Side-chain preferences of a nanobody against a death-on-curing toxin

The surface covered by the nanobody consisted of two helical stretches and the loops beside them, with aromatic and aliphatic side chains lying among polar and acidic ones. It belonged to a death-on-curing family toxin from a type II toxin-antitoxin system of Gammaproteobacteria. All structures and effects on binding described here were computed, so they are plausible estimates rather than measurements.

The target sequence, possibly one domain of the toxin: MDELSVYYFDVSHAISLHDWIIQETGGLPGIYPDGKGKLESMLEHIKNDVYYPTFEEKLVHLIYSINKLHIFLDGNKRSSLVLANYLLELNGYDYCIKSFLLKWKISLFGLPKVK

The starting nanobody (VHH): QVQLQESGGGLVQAGGSLRLSCAVSGSTGSINIMDWYRQAPGKQRELVASLTRSGIQFYADSVKGRFTITRDNAKNTVYLQMNSLKPEDTAVYYCHAYSRRAYRGGEVYHYWGQGTQVTVSS

Co-folded model of the target and the binder:
Amino acid sequence: MDELSVYYFDVSHAISLHDWIIQETGGLPGIYPDGKGKLESMLEHIKNDVYYPTFEEKLVHLIYSINKLHIFLDGNKRSSLVLANYLLELNGYDYCIKSFLLKWKISLFGLPKVK
Amino acid sequence: QVQLQESGGGLVQAGGSLRLSCAVSGSTGSINIMDWYRQAPGKQRELVASLTRSGIQFYADSVKGRFTITRDNAKNTVYLQMNSLKPEDTAVYYCHAYSRRAYRGGEVYHYWGQGTQVTVSS
Repeated sequence: MDELSVYYFDVSHAISLHDWIIQETGGLPGIYPDGKGKLESMLEHIKNDVYYPTFEEKLVHLIYSINKLHIFLDGNKRSSLVLANYLLELNGYDYCIKSFLLKWKISLFGLPKVK
Repeated sequence: QVQLQESGGGLVQAGGSLRLSCAVSGSTGSINIMDWYRQAPGKQRELVASLTRSGIQFYADSVKGRFTITRDNAKNTVYLQMNSLKPEDTAVYYCHAYSRRAYRGGEVYHYWGQGTQVTVSS
């Protein structure tokens, strides 16, 4: 385990966190038939430092991809934000995803309002 | 620097309930994630439930709907409420803390309790 590298969650963690989000905030549970494969591929892709050399680029891509690919039946925007926050916590950040996005001037335009 | 002490394990009949406690002491301010793991004889240790500082929760598929992880910040204690217990839940349960003390510097710490035995009889 490399102390200097980004610590990642796997696809099973992501799906379980989506289940929790739906249970807590409402909506339709579940993932599209091809959603698991898309999510797994995206999670592997962000590990590639050639394409995503900074943690910030990996995080932005995670948020964008979950929304763009329509991974889950419901709650994609909520899930993208919670999963991004989880990645922050795994990597020792002490501030929330909203503060992170503001610091790096990443637009929240088009994201649904969180309940 | 962080000490974890589990309690609340024991023998219970199938269908019963137990609440495990994990008392956390020492330099607790840097703990990012608290987990429960379990290990049955001859099997690999497996993650059961996680709770992040921000309140995000994770559960293994085998325990969803039956187990609940919670935290009492005033007592520095994390709980695992285990309901509808099955013989398959028999294992030693370990409290685990994940701490990444500083983003820059990359120091990662894993703290483990000594475990508490849960035995579910049919």

Residues were numbered sequentially along each chain, not by an antibody scheme. Each trial made one change to the working design, the best nanobody up to that point, and was compared with it.

Trial 1 changed F to Y at position 58 in CDR2, where the phenylalanine lay against target H13 and S16. Predicted affinity was higher, and Y58 entered the working design. The tyrosine kept both contacts, and the neighbouring binder residue Y59 gained a backbone hydrogen bond to target S16. The added hydroxyl had no evident partner, so it may have helped indirectly, by settling this strand against the helix.

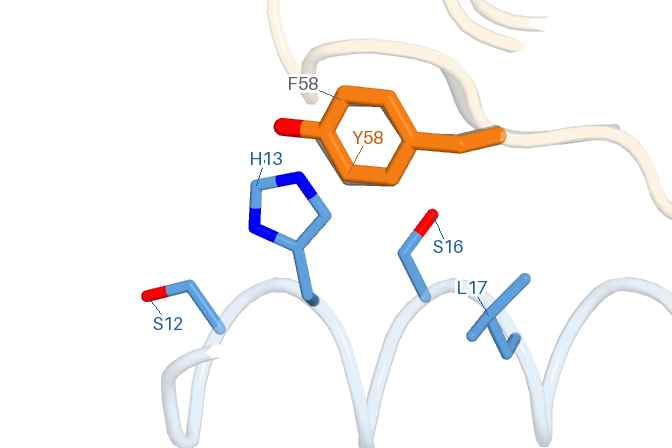
F to Y at position 58, with the old side chain in gray, the new one in orange, and target S12, H13, S16 and L17 in blue. Dashes in these pictures mark polar contacts in a single prediction; a bond that most other predictions lack is treated as absent in the text.

Trial 2 changed A to V at position 102, a CDR3 residue resting on target Y93. Predicted affinity was about the same, and the alanine stayed. Valine touched target G92 as well as Y93, but that extra nonpolar contact apparently added little.

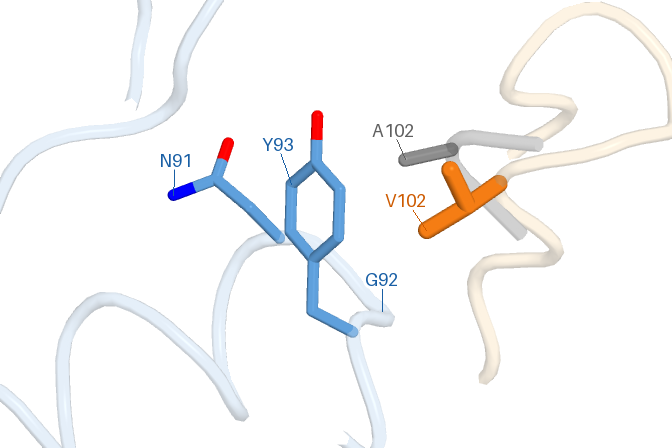
A to V at position 102, beside target N91, G92 and Y93.

Trial 3 changed Y to P at position 58, replacing the ring that covered target H13 and S16. The change was computed to be strongly unfavorable and was dropped. The nanobody could not be placed reliably, leaving no new contacts to read. Proline lacks both an aromatic face and a backbone NH, so it plausibly disturbed the strand as well as the packing.

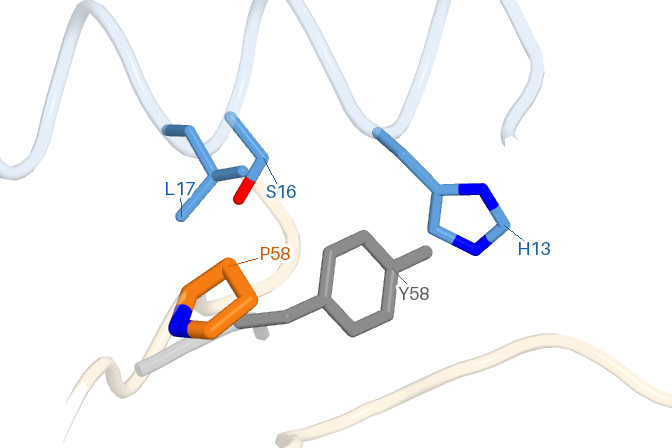
Y to P at position 58, with target H13, S16 and L17.

Trial 4 changed Y to I at position 58, again where tyrosine met target H13 and S16. This variant was inferior by the score, and Y58 remained. Its bound arrangement was uncertain. Hydrophobicity alone seemed insufficient here, perhaps because a branched aliphatic side chain cannot lie along the helix as a flat ring can.

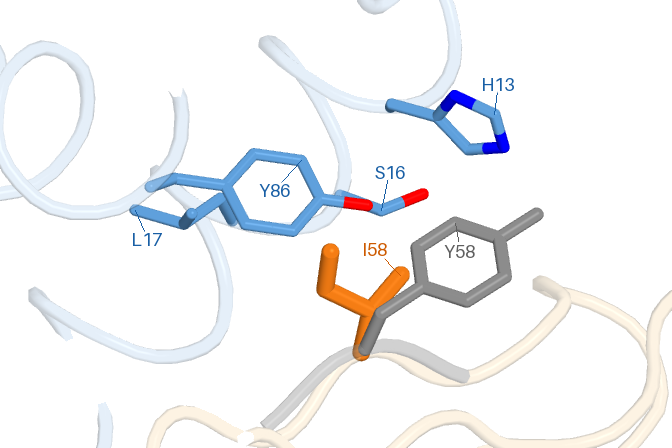
Y to I at position 58, near target H13, S16, L17 and Y86.

Trial 5 changed V to L at position 108 in CDR3, where valine leaned on target Y7. Predicted affinity was much lower, and leucine was not kept. No dependable model of the complex emerged. Leucine is only one carbon larger but reaches farther from the backbone, so crowding near target Y7 was a possible, unconfirmed cause.

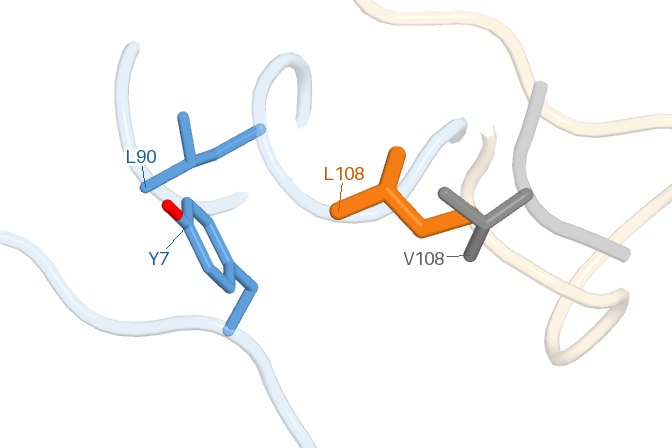
V to L at position 108, with target Y7 and L90.

Trial 6 changed S to D at position 54 in CDR2. The serine hydrogen-bonded to target N85 and E89, and its backbone also bonded to E89. The predicted effect was strongly negative, so S54 stayed. The variant had no trustworthy placement, but chemistry suggested a reason: aspartate removed a hydrogen-bond donor and would have put a negative charge beside the target's glutamate.

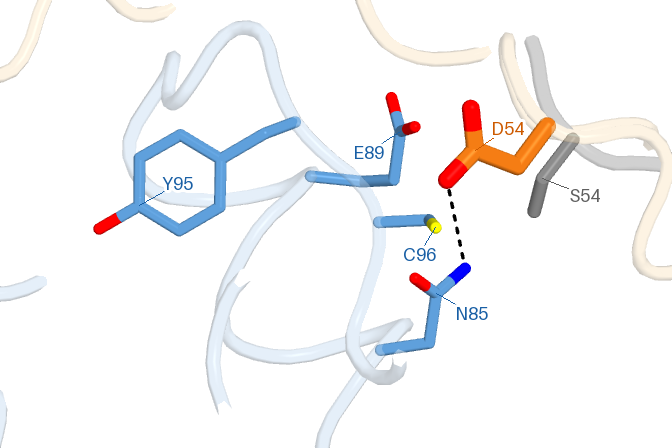
S to D at position 54, near target N85, E89, Y95 and C96.

Trial 7 changed V to A at position 108, the valine in contact with target Y7. The change was expected to enhance affinity, and A108 was carried forward. Alanine still reached Y7 with just a methyl group. The smaller side chain may have let CDR3 sit more comfortably on the target without giving up the contact.

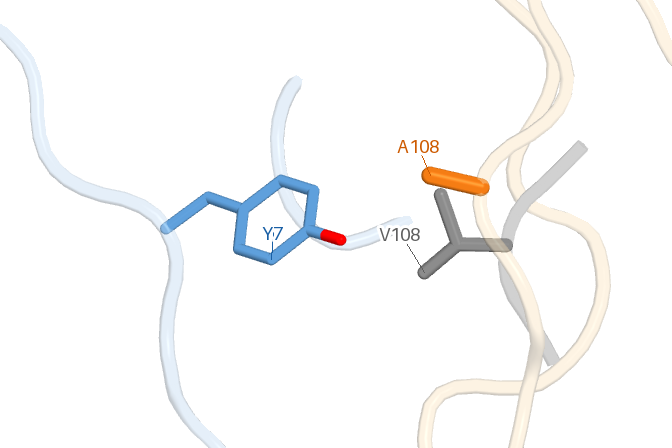
V to A at position 108, beside target Y7.

Trial 8 changed R to N at position 101 in CDR3, where arginine only grazed target G92. Predicted affinity was much higher, and N101 joined the working design. Asparagine was just as marginal a contact, and the gains appeared in its neighbours. Binder A102 formed a backbone-to-backbone hydrogen bond with target G92, while binder Y103 gained packing and a hydrogen bond with target D94. The likely effect was on loop shape: asparagine suits turns and may have helped align CDR3 with the target loop, although simply removing the long, charged arginine could also have mattered.

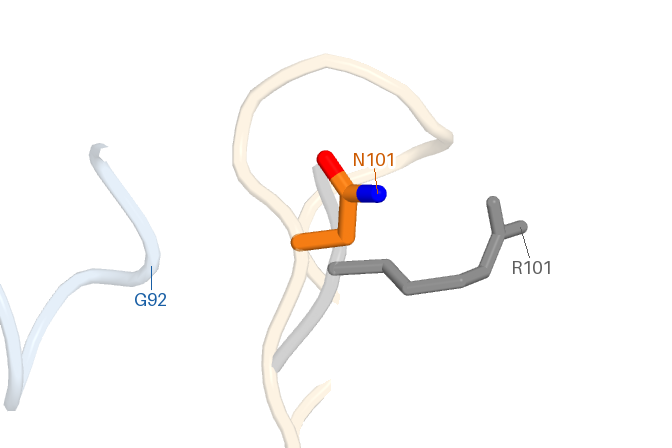
R to N at position 101, beside target G92.

Trial 9 changed Y to K at position 58, the tyrosine lying over target H13 and S16. The predicted effect was negative, and the tyrosine was retained. Lysine touched the same residues, but CDR3 shifted. Binder Y98 lost target Y7, binder R100 gained a hydrogen bond to target S5, and binder A102 moved its backbone bond from target G92 to N91, which it also touched. A flexible chain may have held the nanobody's orientation less well than the ring.

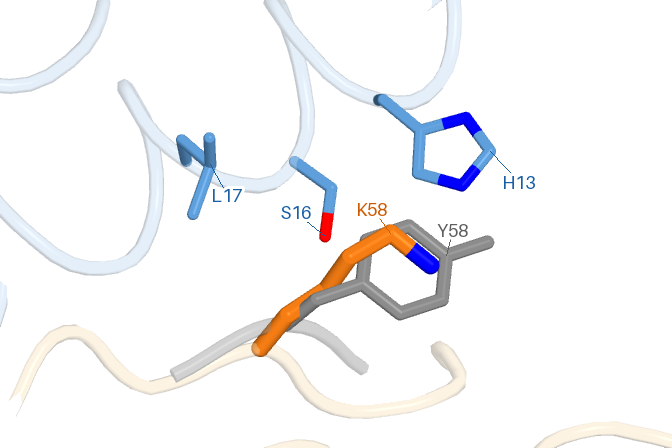
Y to K at position 58, with target H13, S16 and L17.

Trial 10 changed R to H at position 53 in CDR2, a residue that bonded to target E89 through its backbone. The change was computed to be neutral, and R53 stayed. Histidine preserved that hydrogen bond, which probably explained the tolerance. Binder D61 also came close to the like-charged target D19, with no evident net cost.

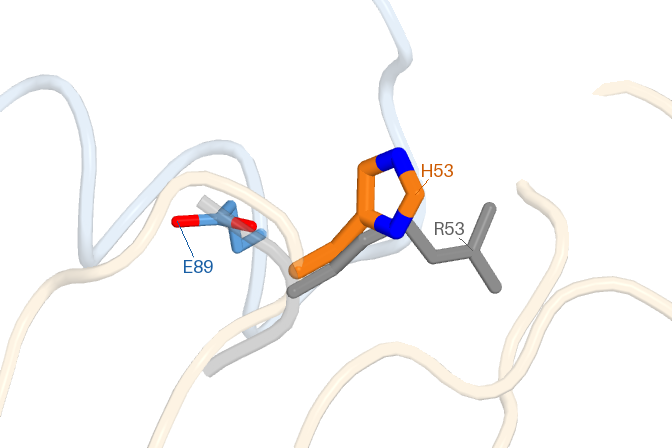
R to H at position 53, beside target E89.

Trial 11 changed I to F at position 56 in CDR2, where isoleucine nestled among target W20, V82, N85 and Y86. The variant was far inferior by the score and was set aside. Phenylalanine kept the other contacts but lost Y86. Binder I33 also lost target Y86, and binder R100 and A108 lost target Y7, although binder A102 picked up packing against target G92. The ring was probably too bulky for this site and displaced other parts of the interface.

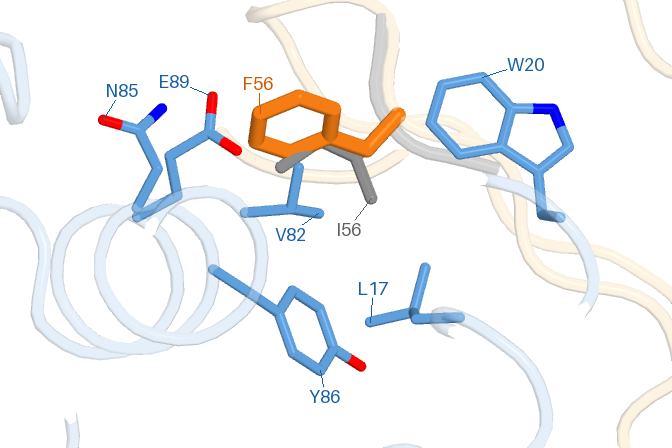
I to F at position 56, among target L17, W20, V82, N85, Y86 and E89.

Trial 12 changed T to R at position 52 in CDR2. Threonine sat against target Y86 and E89 and hydrogen-bonded to the latter. The change was expected to reduce affinity sharply, and T52 was kept. No binding geometry could be assigned with confidence. Arginine can pair with glutamate, but it likely had no room at a position already so close to the target.

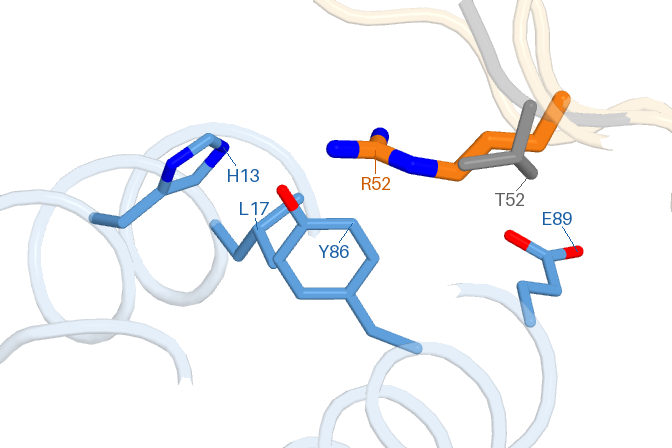
T to R at position 52, with target H13, L17, Y86 and E89.

Trial 13 changed G to N at position 106, a CDR3 glycine that brushed target L4. Predicted affinity was essentially unchanged, so the glycine remained. Asparagine made only glancing contact with target S5 and N91, suggesting a position on the rim of the interface.

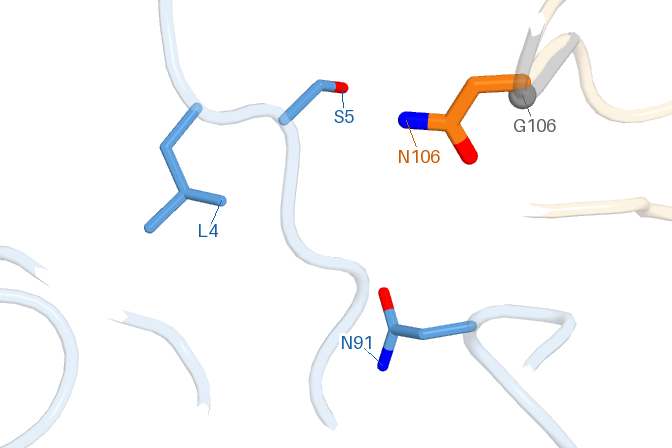
G to N at position 106, near target L4, S5 and N91.

Trial 14 changed A to Y at position 108, where the methyl group met target Y7. Predicted affinity was lower, and A108 stayed. The new tyrosine found no consistent contact with the target, and binder R100 lost its packing against target Y7. Together with the leucine and alanine results, this suggested a site suited to a small residue, though the penalty did not simply follow size.

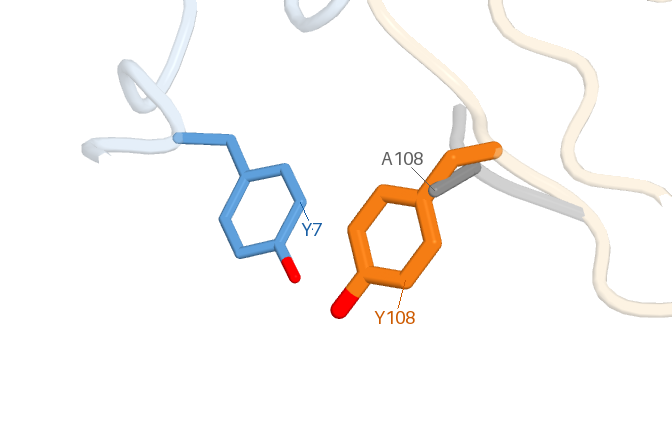
A to Y at position 108, beside target Y7.

Trial 15 changed A to Q at position 102, where alanine touched target Y93 and shared a backbone hydrogen bond with target G92. The two designs were comparable by the score, and alanine was retained. Glutamine kept those contacts, added packing against G92 and bonded to the backbone of target N91, while binder R100 lost target Y7. The gains and the loss may have cancelled.

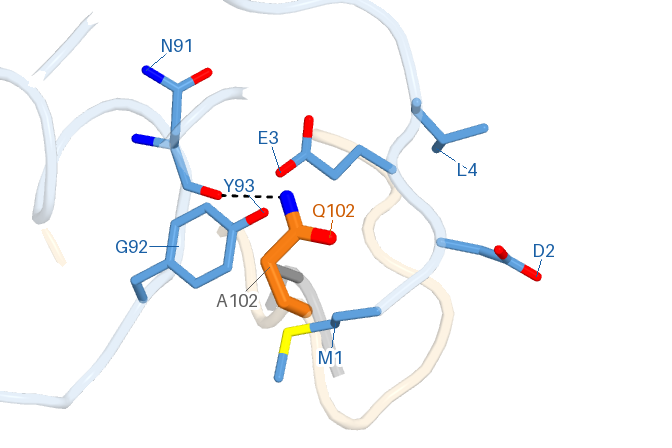
A to Q at position 102, with target M1 to L4 and N91 to Y93.

Trial 16 changed I to N at position 56, the isoleucine surrounded by target W20, V82, N85 and Y86. This was computed to be highly unfavorable, and I56 remained. The modelled complex was too uncertain to interpret. Asparagine is close to isoleucine in size, so the likely problem was placing a polar amide in a mostly nonpolar site.

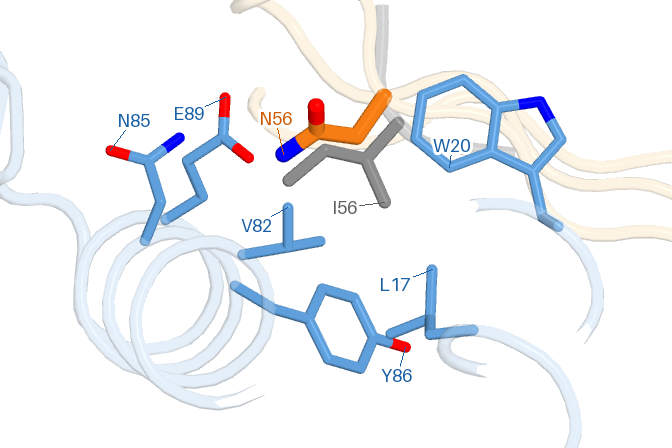
I to N at position 56, among target L17, W20, V82, N85, Y86 and E89.

Trial 17 changed A to I at position 102, whose backbone bonded to target G92 and whose methyl group lay near target Y93. The predicted effect was negligible, and the working design kept alanine. Isoleucine held both contacts and added packing against target L4 and G92. As with valine and glutamine, a larger side chain brought no clear benefit, suggesting that this position contributed mainly through its backbone.

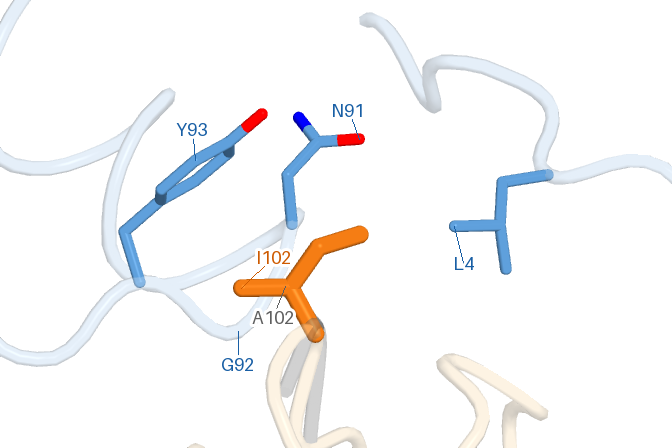
A to I at position 102, near target L4, N91, G92 and Y93.

Trial 18 changed T to S at position 52, where threonine combined a hydrogen bond to target E89 with packing against Y86 and E89. The change was expected to reduce affinity and was not adopted. Serine kept the hydrogen bond and the Y86 contact but no longer packed against E89. Threonine's methyl group probably filled a small space and helped orient the hydroxyl.

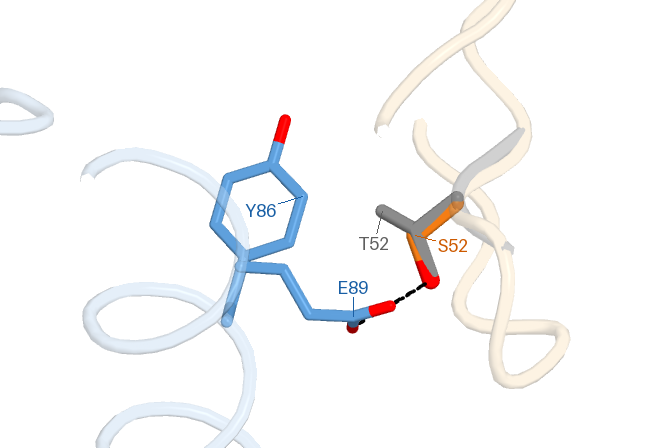
T to S at position 52, beside target Y86 and E89.

Trial 19 changed Y to H at position 58, where tyrosine rested on target H13 and S16. Predicted affinity was much lower, and Y58 stayed. Histidine touched H13 but traded packing against S16 for a hydrogen bond. As with lysine, binder Y98 lost target Y7, and the backbone bond of binder A102 moved from target G92 to N91. The smaller, more polar ring may have shifted the nanobody, though the contacts did not explain why it fared worse than lysine.

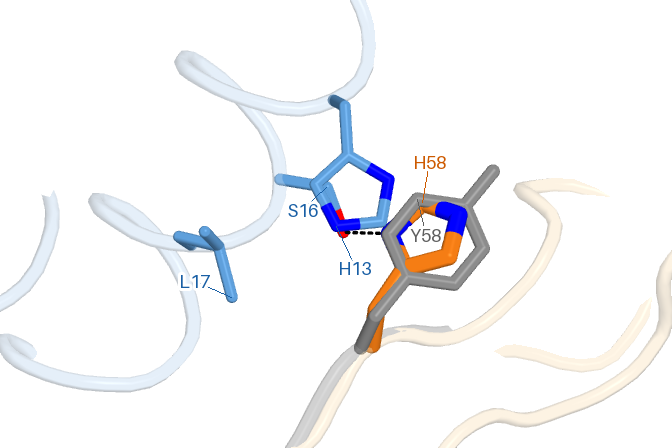
Y to H at position 58, with target H13, S16 and L17.

The best design overall carried F to Y at position 58, V to A at position 108 and R to N at position 101. Its predicted affinity was much higher than that of the starting nanobody, and its interface was modelled with confidence.

The final sequence: QVQLQESGGGLVQAGGSLRLSCAVSGSTGSINIMDWYRQAPGKQRELVASLTRSGIQYYADSVKGRFTITRDNAKNTVYLQMNSLKPEDTAVYYCHAYSRNAYRGGEAYHYWGQGTQVTVSS

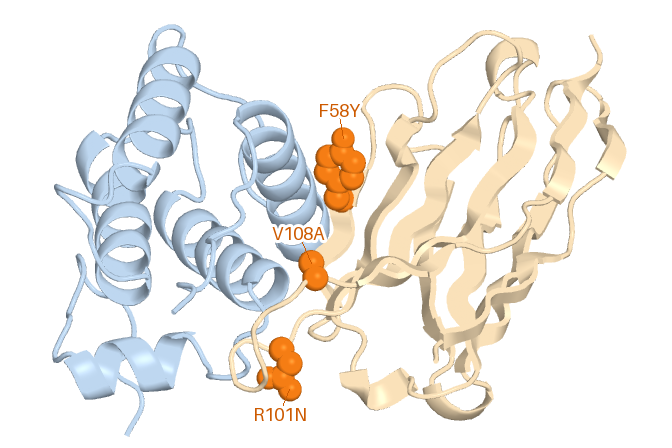
The whole final complex, with the target in pale blue, the binder in pale orange and the side chains that differ from the start as orange spheres.

On the target's helices, the predictions favored a closely fitted CDR2. Binder position 56 suited a medium-sized aliphatic residue, isoleucine, against target W20, V82, N85 and Y86. Position 58 suited a six-membered aromatic ring over target H13 and S16, with tyrosine ahead of phenylalanine. Target E89 was best met by the small hydroxyl side chains of binder T52 and S54, together with backbone hydrogen bonds. Binder I33, Q57 and the salt bridge from binder K64 to target D19 also lay in this part of the modelled interface, but were never varied.

On the target's loops, the predictions favored a small residue at binder position 108 beside target Y7, and asparagine over arginine at 101, apparently for the way it presented binder A102 and Y103 to target G92, Y93 and D94. Binder Y98, R100 and Y103 supplied much of the contact there, although alternatives went untested. Positions 53, 102 and 106 tolerated the changes tried without predicted gain. The predictions argued against arginine or serine at 52, a negative charge at 54, a bulky ring or polar amide at 56, proline, isoleucine, lysine or histidine at 58, and large side chains at 108.